Design review of an antibody Fv against a putative anti-sigma-factor antagonist

The target is a putative anti-sigma-factor antagonist from Mycobacteriaceae.

Target sequence: MCRQLATVVTVDGVIDEINLDRLTALALRFVIPEKPYILDLSHVESFATHAVSLLSAIDERCYHRDVEWALIAGEPVRRALQNCTMTFPLADSVPDAMHEFAERLEERRRLLPLLTKKTA

Starting Fv, numbered sequentially along each chain: VH: EVQLVQSGAEVKKPGESLKISCKGSGYSITDSYIGWVRQMPGEGLEWLGIIYPGLGLTKYSPSFQGQVTISVDKSINTAYLHWSSLKASDTAMYFCARDLTSYPGGGHRQLGFDPWGQGTLVTVSS VL: EIQMTQSPSTLSASVGDRVTITCRASQSISSSLAWYQQKPGKAPKLLIYKASTLQSGVPSRFSASGSGTEFTLTISGLQPDDFATYYCQQILLYPLAFGQGTKVEIK

This is the structural model for those sequences.
């Protein structure tokens, strides 16, 4: 049965100094153990260079919680990443990221049969 | 099976242009980063730069900025390393490698490079 | 940029020995470190990622540990096939620098 395999957090519009801290706090709350995370910024219209701190915060939270995550970057975010020294797990689209997380779950089921026992 | 197959060895003279290739097999190169690594004769590994073909995002080592160009042709699943004017100091082995820190559809930043191409030896002499 | 320093530059050991290679980062990289093995004339091979996780197909005699600025790769029970050069690489910040390498020679 197909289920939502990942938490998807979508941000539209502008990420600036006024909303950055609140958006970061909200986005961090959705990093849930044992569930992949997708940060969809593909519809962000404006993204300041210092707003990469949102990405760093998500990456750090995901690292400490052992959560796989993907970043969907539109043009403004891609421009900010050109000047950024940190590495991030990029995907082209939400469907692509979902597909890859589904593939990894199926691979884990083949290697770790106990994961397939958790039903009902 | 995911493989990266590089173009063959090159013998060139200073001032000539050169484009060497790295073709992906068993996956689409638009799904991950491709990195380039140089190894001068008898020396260690040097990271040259990286491209995320799906987004056109590129990064270069400061030491190589402006000396080489990394590009991709998605239609033939191939990445390139290009010199407009070779120097004798460009003599080295050049590897491409898939960057697992950006697994298609996400992941963790800590996965490293796997697989690597077999390498392309570039010799530049007068 | 982050500088990666390996020690020793060269070591000689006998089959069966336990060898340890150290990698130090100029600033904290958490666990964002990979280890590679390279044999003469060949491409590097990924051994370890996330500072301590063995890549699939790598023999269990390889292990690694560390976090922050100090990292080690250990080969317990050195085999003839382990004669190679080993590199660490930090993957936290561009440029993704390698250590200068450690050549393991078998006596």
């Amino acid at each position: 049965m197909c289920r939502q395999l990942a938490t998807v957090v979508t941000v539209d519009g502008v990420i600036d100094e006024i909303n950055l801290d609140r958006l970061t706090a909200l986005a961090l709350r959705f990093v849930i153990p044992e569930k992949p995370y997708i940060l969809d910024l593909s519809h962000v219209e404006s993204f300041a260079t210092h707003a990469v701190s949102l990405l760093s915060a998500i990456d750090e939270r995901c690292y400490h919680r052992d959560v796989e995550w993907a970043l969907i970057a539109g043009e403004p975010v891609r421009r900010a990443l050109q000047n950024c020294t940190m590495t991030f797990p990029l995907a082209d689209s939400v469907p692509d990221a979902m597909h890859e997380f589904a593939e990894r779950l199926e691979e884990r089921r083949r290697l770790l049969p106990l994961l397939t026992k958790k039903t009902a | 099976e995911v493989q990266l197959v590089q173009s063959g060895a090159e013998v060139k003279k200073p001032g000539e242009s050169l484009k060497i290739s790295c073709k992906g097999s068993g996956y689409s190169i638009t799904d991950s980063y491709i990195g380039w690594v140089r190894q001068m004769p008898g020396e260690g590994l040097e990271w040259l730069g990286i491209i995320y073909p799906g987004l056109g995002l590129t990064k270069y080592s400061p030491s190589f900025q402006g000396q080489v160009t990394i590009s991709v042709d998605k239609s033939i699943n191939t990445a390139y390393l290009h010199w407009s004017s070779l120097k004798a100091s460009d003599t080295a082995m050049y590897f491409c490698a898939r960057d697992l820190t950006s697994y298609p559809g996400g992941g963790h930043r800590q996965l490293g490079f796997d697989p690597w191409g077999q390498g392309t030896l570039v010799t530049v002499s007068s | 940029e982050i500088q990666m320093t390996q020690s020793p530059s060269t070591l000689s050991a006998s089959v069966g020995d336990r060898v340890t290679i150290t990698c130090r980062a100029s600033q904290s990289i958490s666990s964002s470190l990979a280890w590679y093995q390279q044999k003469p004339g060949k491409a590097p091979k990924l051994l370890i990622y996330k500072a301590s996780t063995l890549q699939s197909g790598v023999p269990s005699r390889f292990s690694a540990s560390g976090s922050g600025t100090e990292f080690t790769l250990t080969i317990s029970g050195l085999q003839p096939d382990d004669f190679a050069t080993y590199y660490c690489q930090q993957i936290l910040l561009y440029p993704l620098a390698f250590g200068q390498g450690t050549k393991v020679e078998i006596k």

Every structure and binding outcome here comes from prediction rather than measurement.

The first step, heavy-chain H108→V, is predicted to make binding weaker. In CDR-H3 the histidine only grazes target D66, yet with valine the Fv cannot be placed reliably on the target. So slight a contact does not explain the loss, though a β-branched residue may suit this loop poorly. The starting design remains the parent sequence.

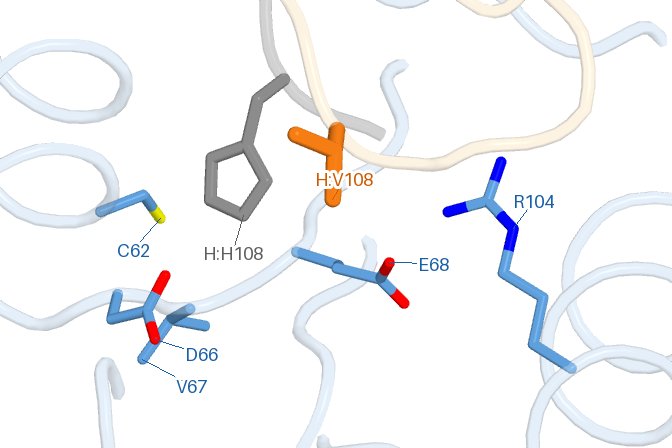
Heavy-chain H108→V near target D66, E68 and R104, with the old side chain gray, the new one orange and target residues blue. These views use one predicted model apiece and draw its polar contacts as dashes; only those that persist from model to model count as bonds in the text.

The heavy-chain D31→K + light-chain S32→Y variant shows better predicted binding and becomes the parent sequence. Heavy-chain position 31, in CDR-H1, has no stable target contact before or after. In CDR-L1, tyrosine reaches a hydrogen bond with target D59 that serine did not make. Elsewhere, heavy-chain Y103 trades packing against target R104 for a hydrogen bond to target E100, and heavy-chain R109 settles against target T87. The new tyrosine's reach is a plausible cause, but neither swap is tested alone.

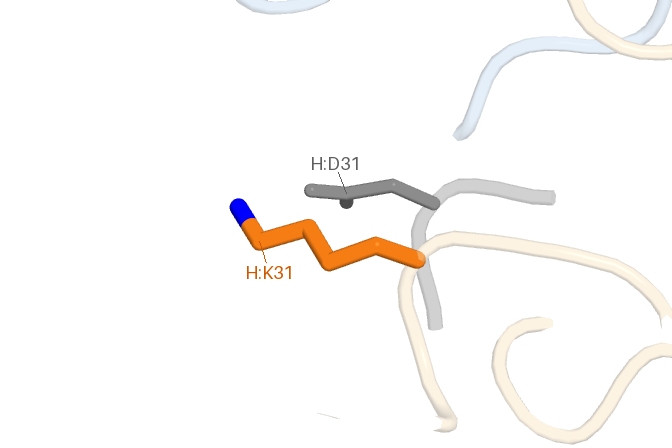
Heavy-chain D31→K, with no target residue near enough to draw.

With heavy-chain G56→S + light-chain S31→T, predicted affinity is similar to that of the parent sequence, which stays. The CDR-H2 swap removes a marginal contact with target Q82. In CDR-L1, threonine keeps serine's hydrogen bond to target Y63 but not its packing. Heavy-chain Y33 and Y52 gain hydrogen bonds to the target backbone while packing against target P89 and A91 is lost, so the changes may cancel.

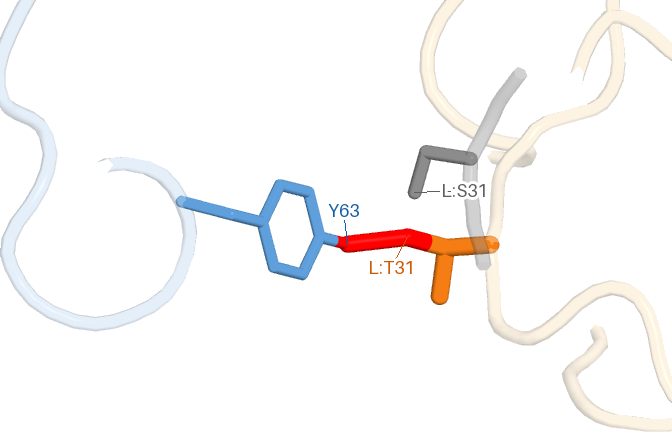
Light-chain S31→T beside target Y63.

Light-chain S30→R makes modelled binding stronger and is carried forward. Serine at this CDR-L1 position rests against target Y63. Arginine keeps that contact and adds a salt bridge to target D59, although heavy-chain P104 loses its packing against target A91. A long, positive side chain probably suits this spot because it can lie along the ring and still reach the carboxylate.

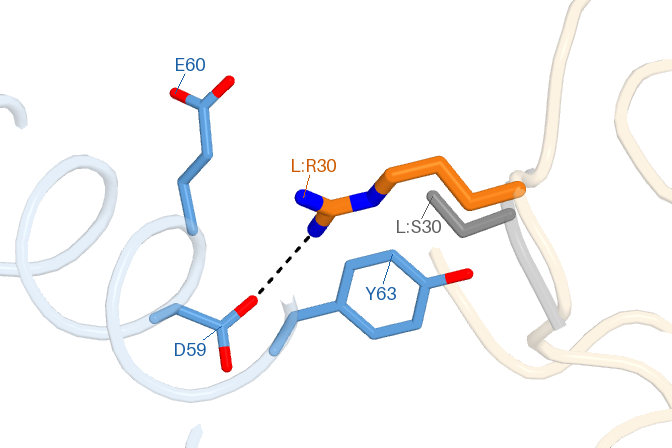
Light-chain S30→R with target D59, E60 and Y63.

The heavy-chain D99→V + P104→D variant shows better computed binding, and both CDR-H3 swaps enter the parent sequence. Position 99 makes no lasting target contact as either residue. At 104, proline lay against target A70, whereas aspartate only brushes target E100. The pose shifts, however: the backbones of heavy-chain G56 and S102 now hydrogen-bond to target Q82 and R104 respectively, and heavy-chain Y103 meets target F101. The gain seems to come from this reseating and cannot be assigned to one swap.

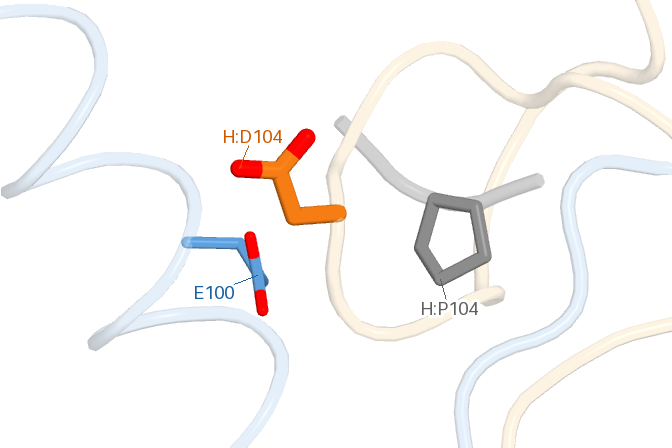
Heavy-chain P104→D near target E100, with the old binder laid onto the new pose.

For heavy-chain Y33→G + light-chain Y94→N, expected affinity is lower than the parent's, and the pair is dropped. The CDR-H1 tyrosine only skimmed target F88 and L90, and glycine loses even that. In CDR-L3, asparagine retains the backbone hydrogen bond and packing with target T85 but gives up the ring's contacts with target M86 and T87. Heavy-chain contacts with target R78, D92 and E100 also go. Either ring could matter, by covering the target or by supporting neighbouring loops.

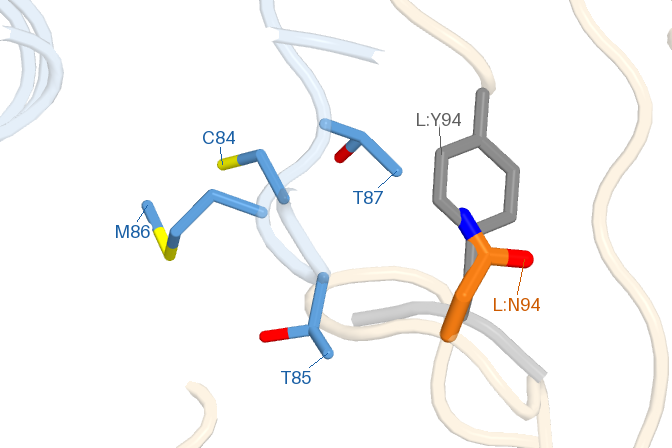
Light-chain Y94→N against target C84, T85, M86 and T87.

Heavy-chain Y103→G + H108→S makes no difference to predicted binding, so the parent sequence stands. In CDR-H3, the tyrosine hydrogen-bonded to target E68 and lay against target E68, E100, F101 and R104. The histidine touched target A70 and A97 and paired its backbone with that of target L90. Their replacements hardly reach the target, but heavy-chain G107 takes over the backbone pairing, which may be why losing these large side chains costs so little.

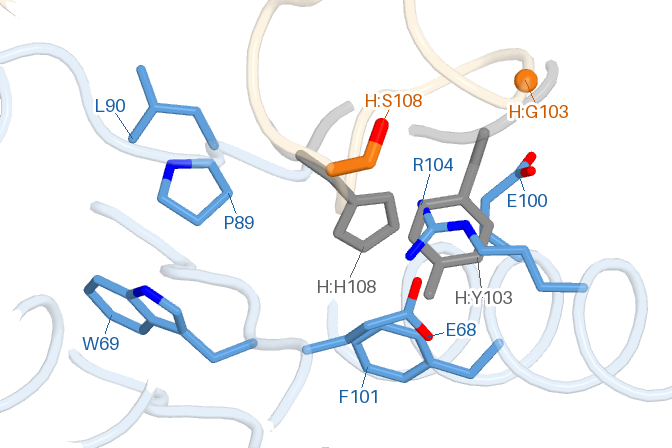
Heavy-chain Y103→G + H108→S among target E68, L90, E100, F101 and R104.

The heavy-chain S102→F + G107→P variant shows essentially unchanged binding in the model and is not kept. In CDR-H3, phenylalanine leans on target R104 where serine made a backbone hydrogen bond. Proline fits against target A70, P89, A97 and F101, where glycine merely grazed target L90. Meanwhile heavy-chain H108 loses target A70 and A97, so the new packing appears partly to replace old packing.

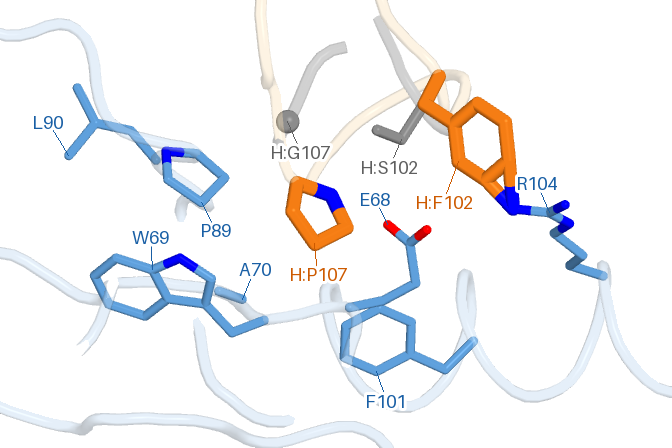
Heavy-chain S102→F + G107→P with target A70, P89, F101 and R104.

With light-chain S31→W + Y94→R, predicted affinity falls far below the parent's, and both swaps are discarded. The CDR-L1 serine had only a glancing contact with target Y63, while the CDR-L3 tyrosine covered target T85, M86 and T87. The variant has no dependable pose from which to read new contacts. Tryptophan may be too bulky, or arginine a poor substitute for the ring. Both steps that remove light-chain Y94 fare worse, but neither isolates it.

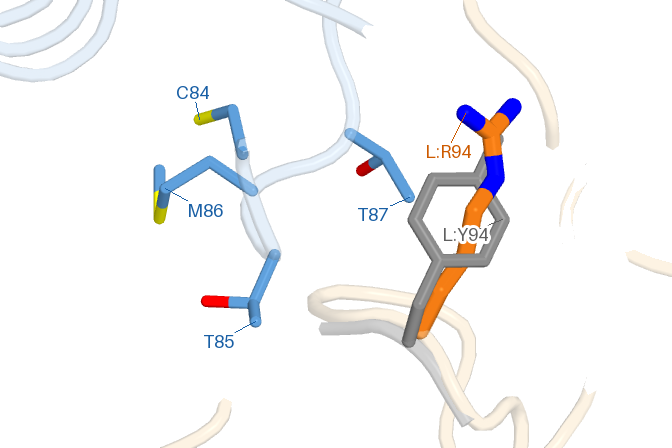
Light-chain Y94→R laid onto the earlier design's pose, beside target T85, M86 and T87.

Heavy-chain K59→F + H108→G makes computed binding stronger, giving a new parent sequence. In CDR-H2, lysine hydrogen-bonded to the backbone of target L81, Q82 and C84; phenylalanine instead presses against target L81 and Q82. Nearby, heavy-chain T58 takes over the backbone hydrogen bond to target Q82, and heavy-chain L57 reaches target R78. In CDR-H3, glycine keeps the backbone pairing with target L90 but releases target A70 and A97, and heavy-chain Y103 picks up the A70 contact. Better nonpolar packing, a freer loop or both could account for the gain.

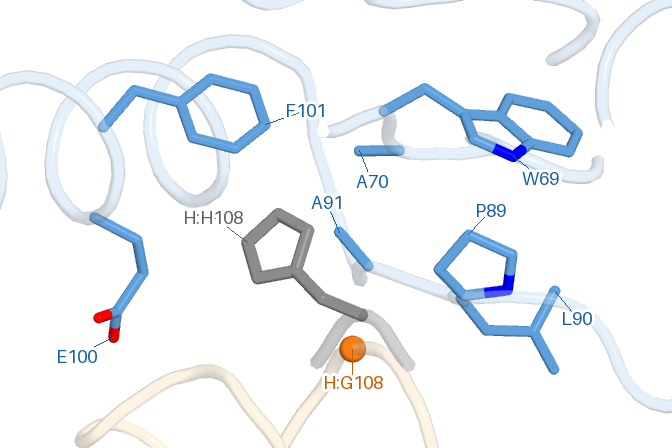
Heavy-chain H108→G near target A70, P89, L90 and A91.

For light-chain R30→Y + L92→K, modelled affinity is close to that of the parent sequence, which is retained. In CDR-L1, tyrosine forfeits the salt bridge to target D59 but lies against target E60 as well as Y63, perhaps in compensation. In CDR-L3, lysine makes the same backbone hydrogen bonds to target T87 as leucine, consistent with a position that works through its main chain.

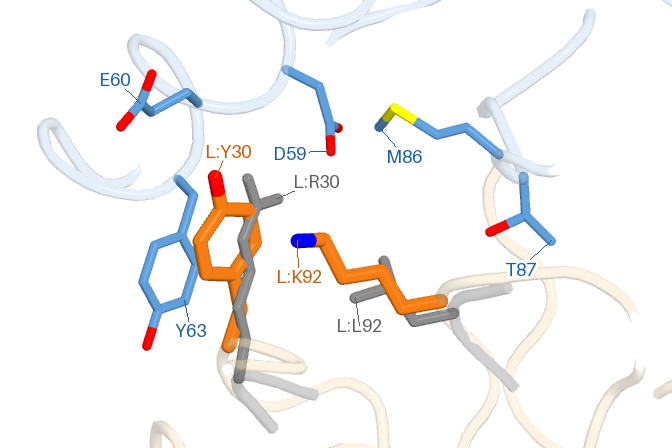
Light-chain R30→Y + L92→K with target D59, E60, Y63 and T87.

The heavy-chain G108→R + light-chain L93→F variant shows about the same predicted binding and is set aside. The CDR-H3 arginine keeps the backbone pairing with target L90, rests against that residue and forms salt bridges with target D92 and E100. In CDR-L3, phenylalanine contacts target M86 as leucine did. Heavy-chain S102 and D104 lose their backbone hydrogen bonds to the target, which may offset the new charge pairs.

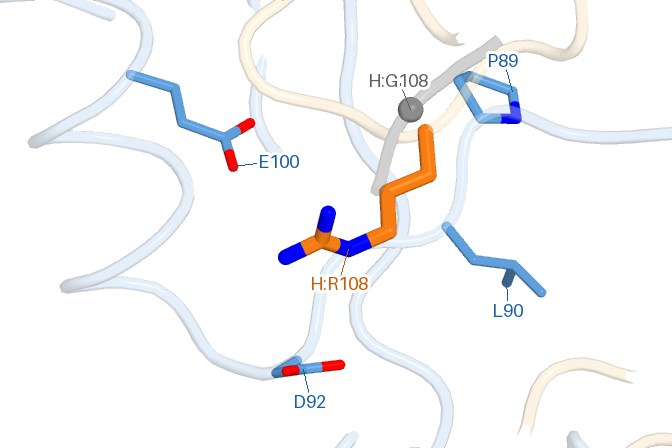
Heavy-chain G108→R with target P89, L90, D92 and E100.

Heavy-chain Y52→I + Y103→N leaves expected binding much the same, and the parent sequence holds. In CDR-H2, isoleucine scarcely reaches target L90, where tyrosine sat against it. In CDR-H3, asparagine still touches target E100 and hydrogen-bonds to target R104, but loses the ring's contacts with target W69, A70, A91 and F101. Heavy-chain D104 also no longer sits close to the like charge of target E100, a relief that could balance the losses.

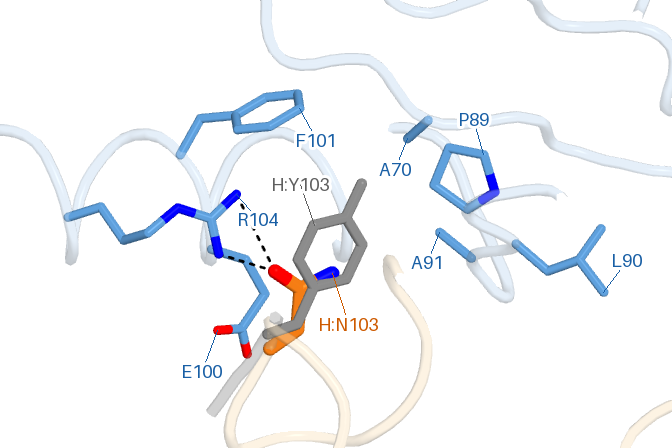
Heavy-chain Y103→N among target A70, A91, E100, F101 and R104.

With heavy-chain G108→Y, computed affinity is similar to the parent's, and glycine stays. The CDR-H3 tyrosine spreads across target A70, P89, L90, A91, A97, E100 and F101 and hydrogen-bonds to the backbone of target D96. However, the backbone pairing with target L90 disappears, and heavy-chain Y103 loses target A70 and E100. The rings seem to compete for the same surface.

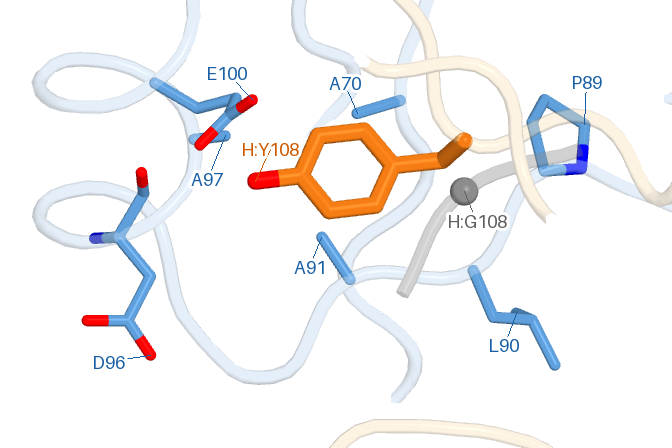
Heavy-chain G108→Y with target A70, L90, D96, A97 and E100.

The best design carries heavy-chain D31→K + K59→F + D99→V + P104→D + H108→G and light-chain S30→R + S32→Y. It is predicted to bind far better than the start, with a confidently modelled interface.

Final sequence: VH: EVQLVQSGAEVKKPGESLKISCKGSGYSITKSYIGWVRQMPGEGLEWLGIIYPGLGLTFYSPSFQGQVTISVDKSINTAYLHWSSLKASDTAMYFCARVLTSYDGGGGRQLGFDPWGQGTLVTVSS VL: EIQMTQSPSTLSASVGDRVTITCRASQSIRSYLAWYQQKPGKAPKLLIYKASTLQSGVPSRFSASGSGTEFTLTISGLQPDDFATYYCQQILLYPLAFGQGTKVEIK

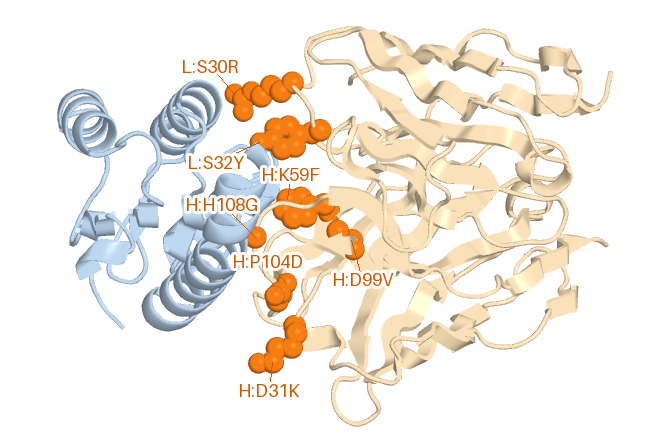
The final complex, target pale blue and binder pale orange, with side chains that differ from the start as orange spheres.

The predictions favor a binder that grips the target's T85 to L90 loop through backbone hydrogen bonds, from light-chain I91, L92 and Y94 and heavy-chain G108. Around target D59 and Y63 they favor long, positive or hydrogen-bonding side chains: heavy-chain R109 and light-chain R30 both form salt bridges, and the latter is the only gain traced to a single swap, though tyrosine is tolerated there in a paired step. Light-chain Y32 arrives with a gain, but its hydrogen bond is absent from the final interface. Against target R78, L81 and Q82, the favored design places nonpolar heavy-chain L55, L57 and F59, and against target M86 either leucine or phenylalanine serves at light-chain 93.

Extra bulk at heavy-chain 102, 107 or 108 brings no predicted benefit, and heavy-chain Y103 proves replaceable in paired swaps despite its broad contacts. The predictions argue against valine at heavy-chain 108, at least in the starting design. On the weaker evidence of paired swaps, they also favor keeping the tyrosines at light-chain 94 and heavy-chain 33 and avoiding tryptophan at light-chain 31.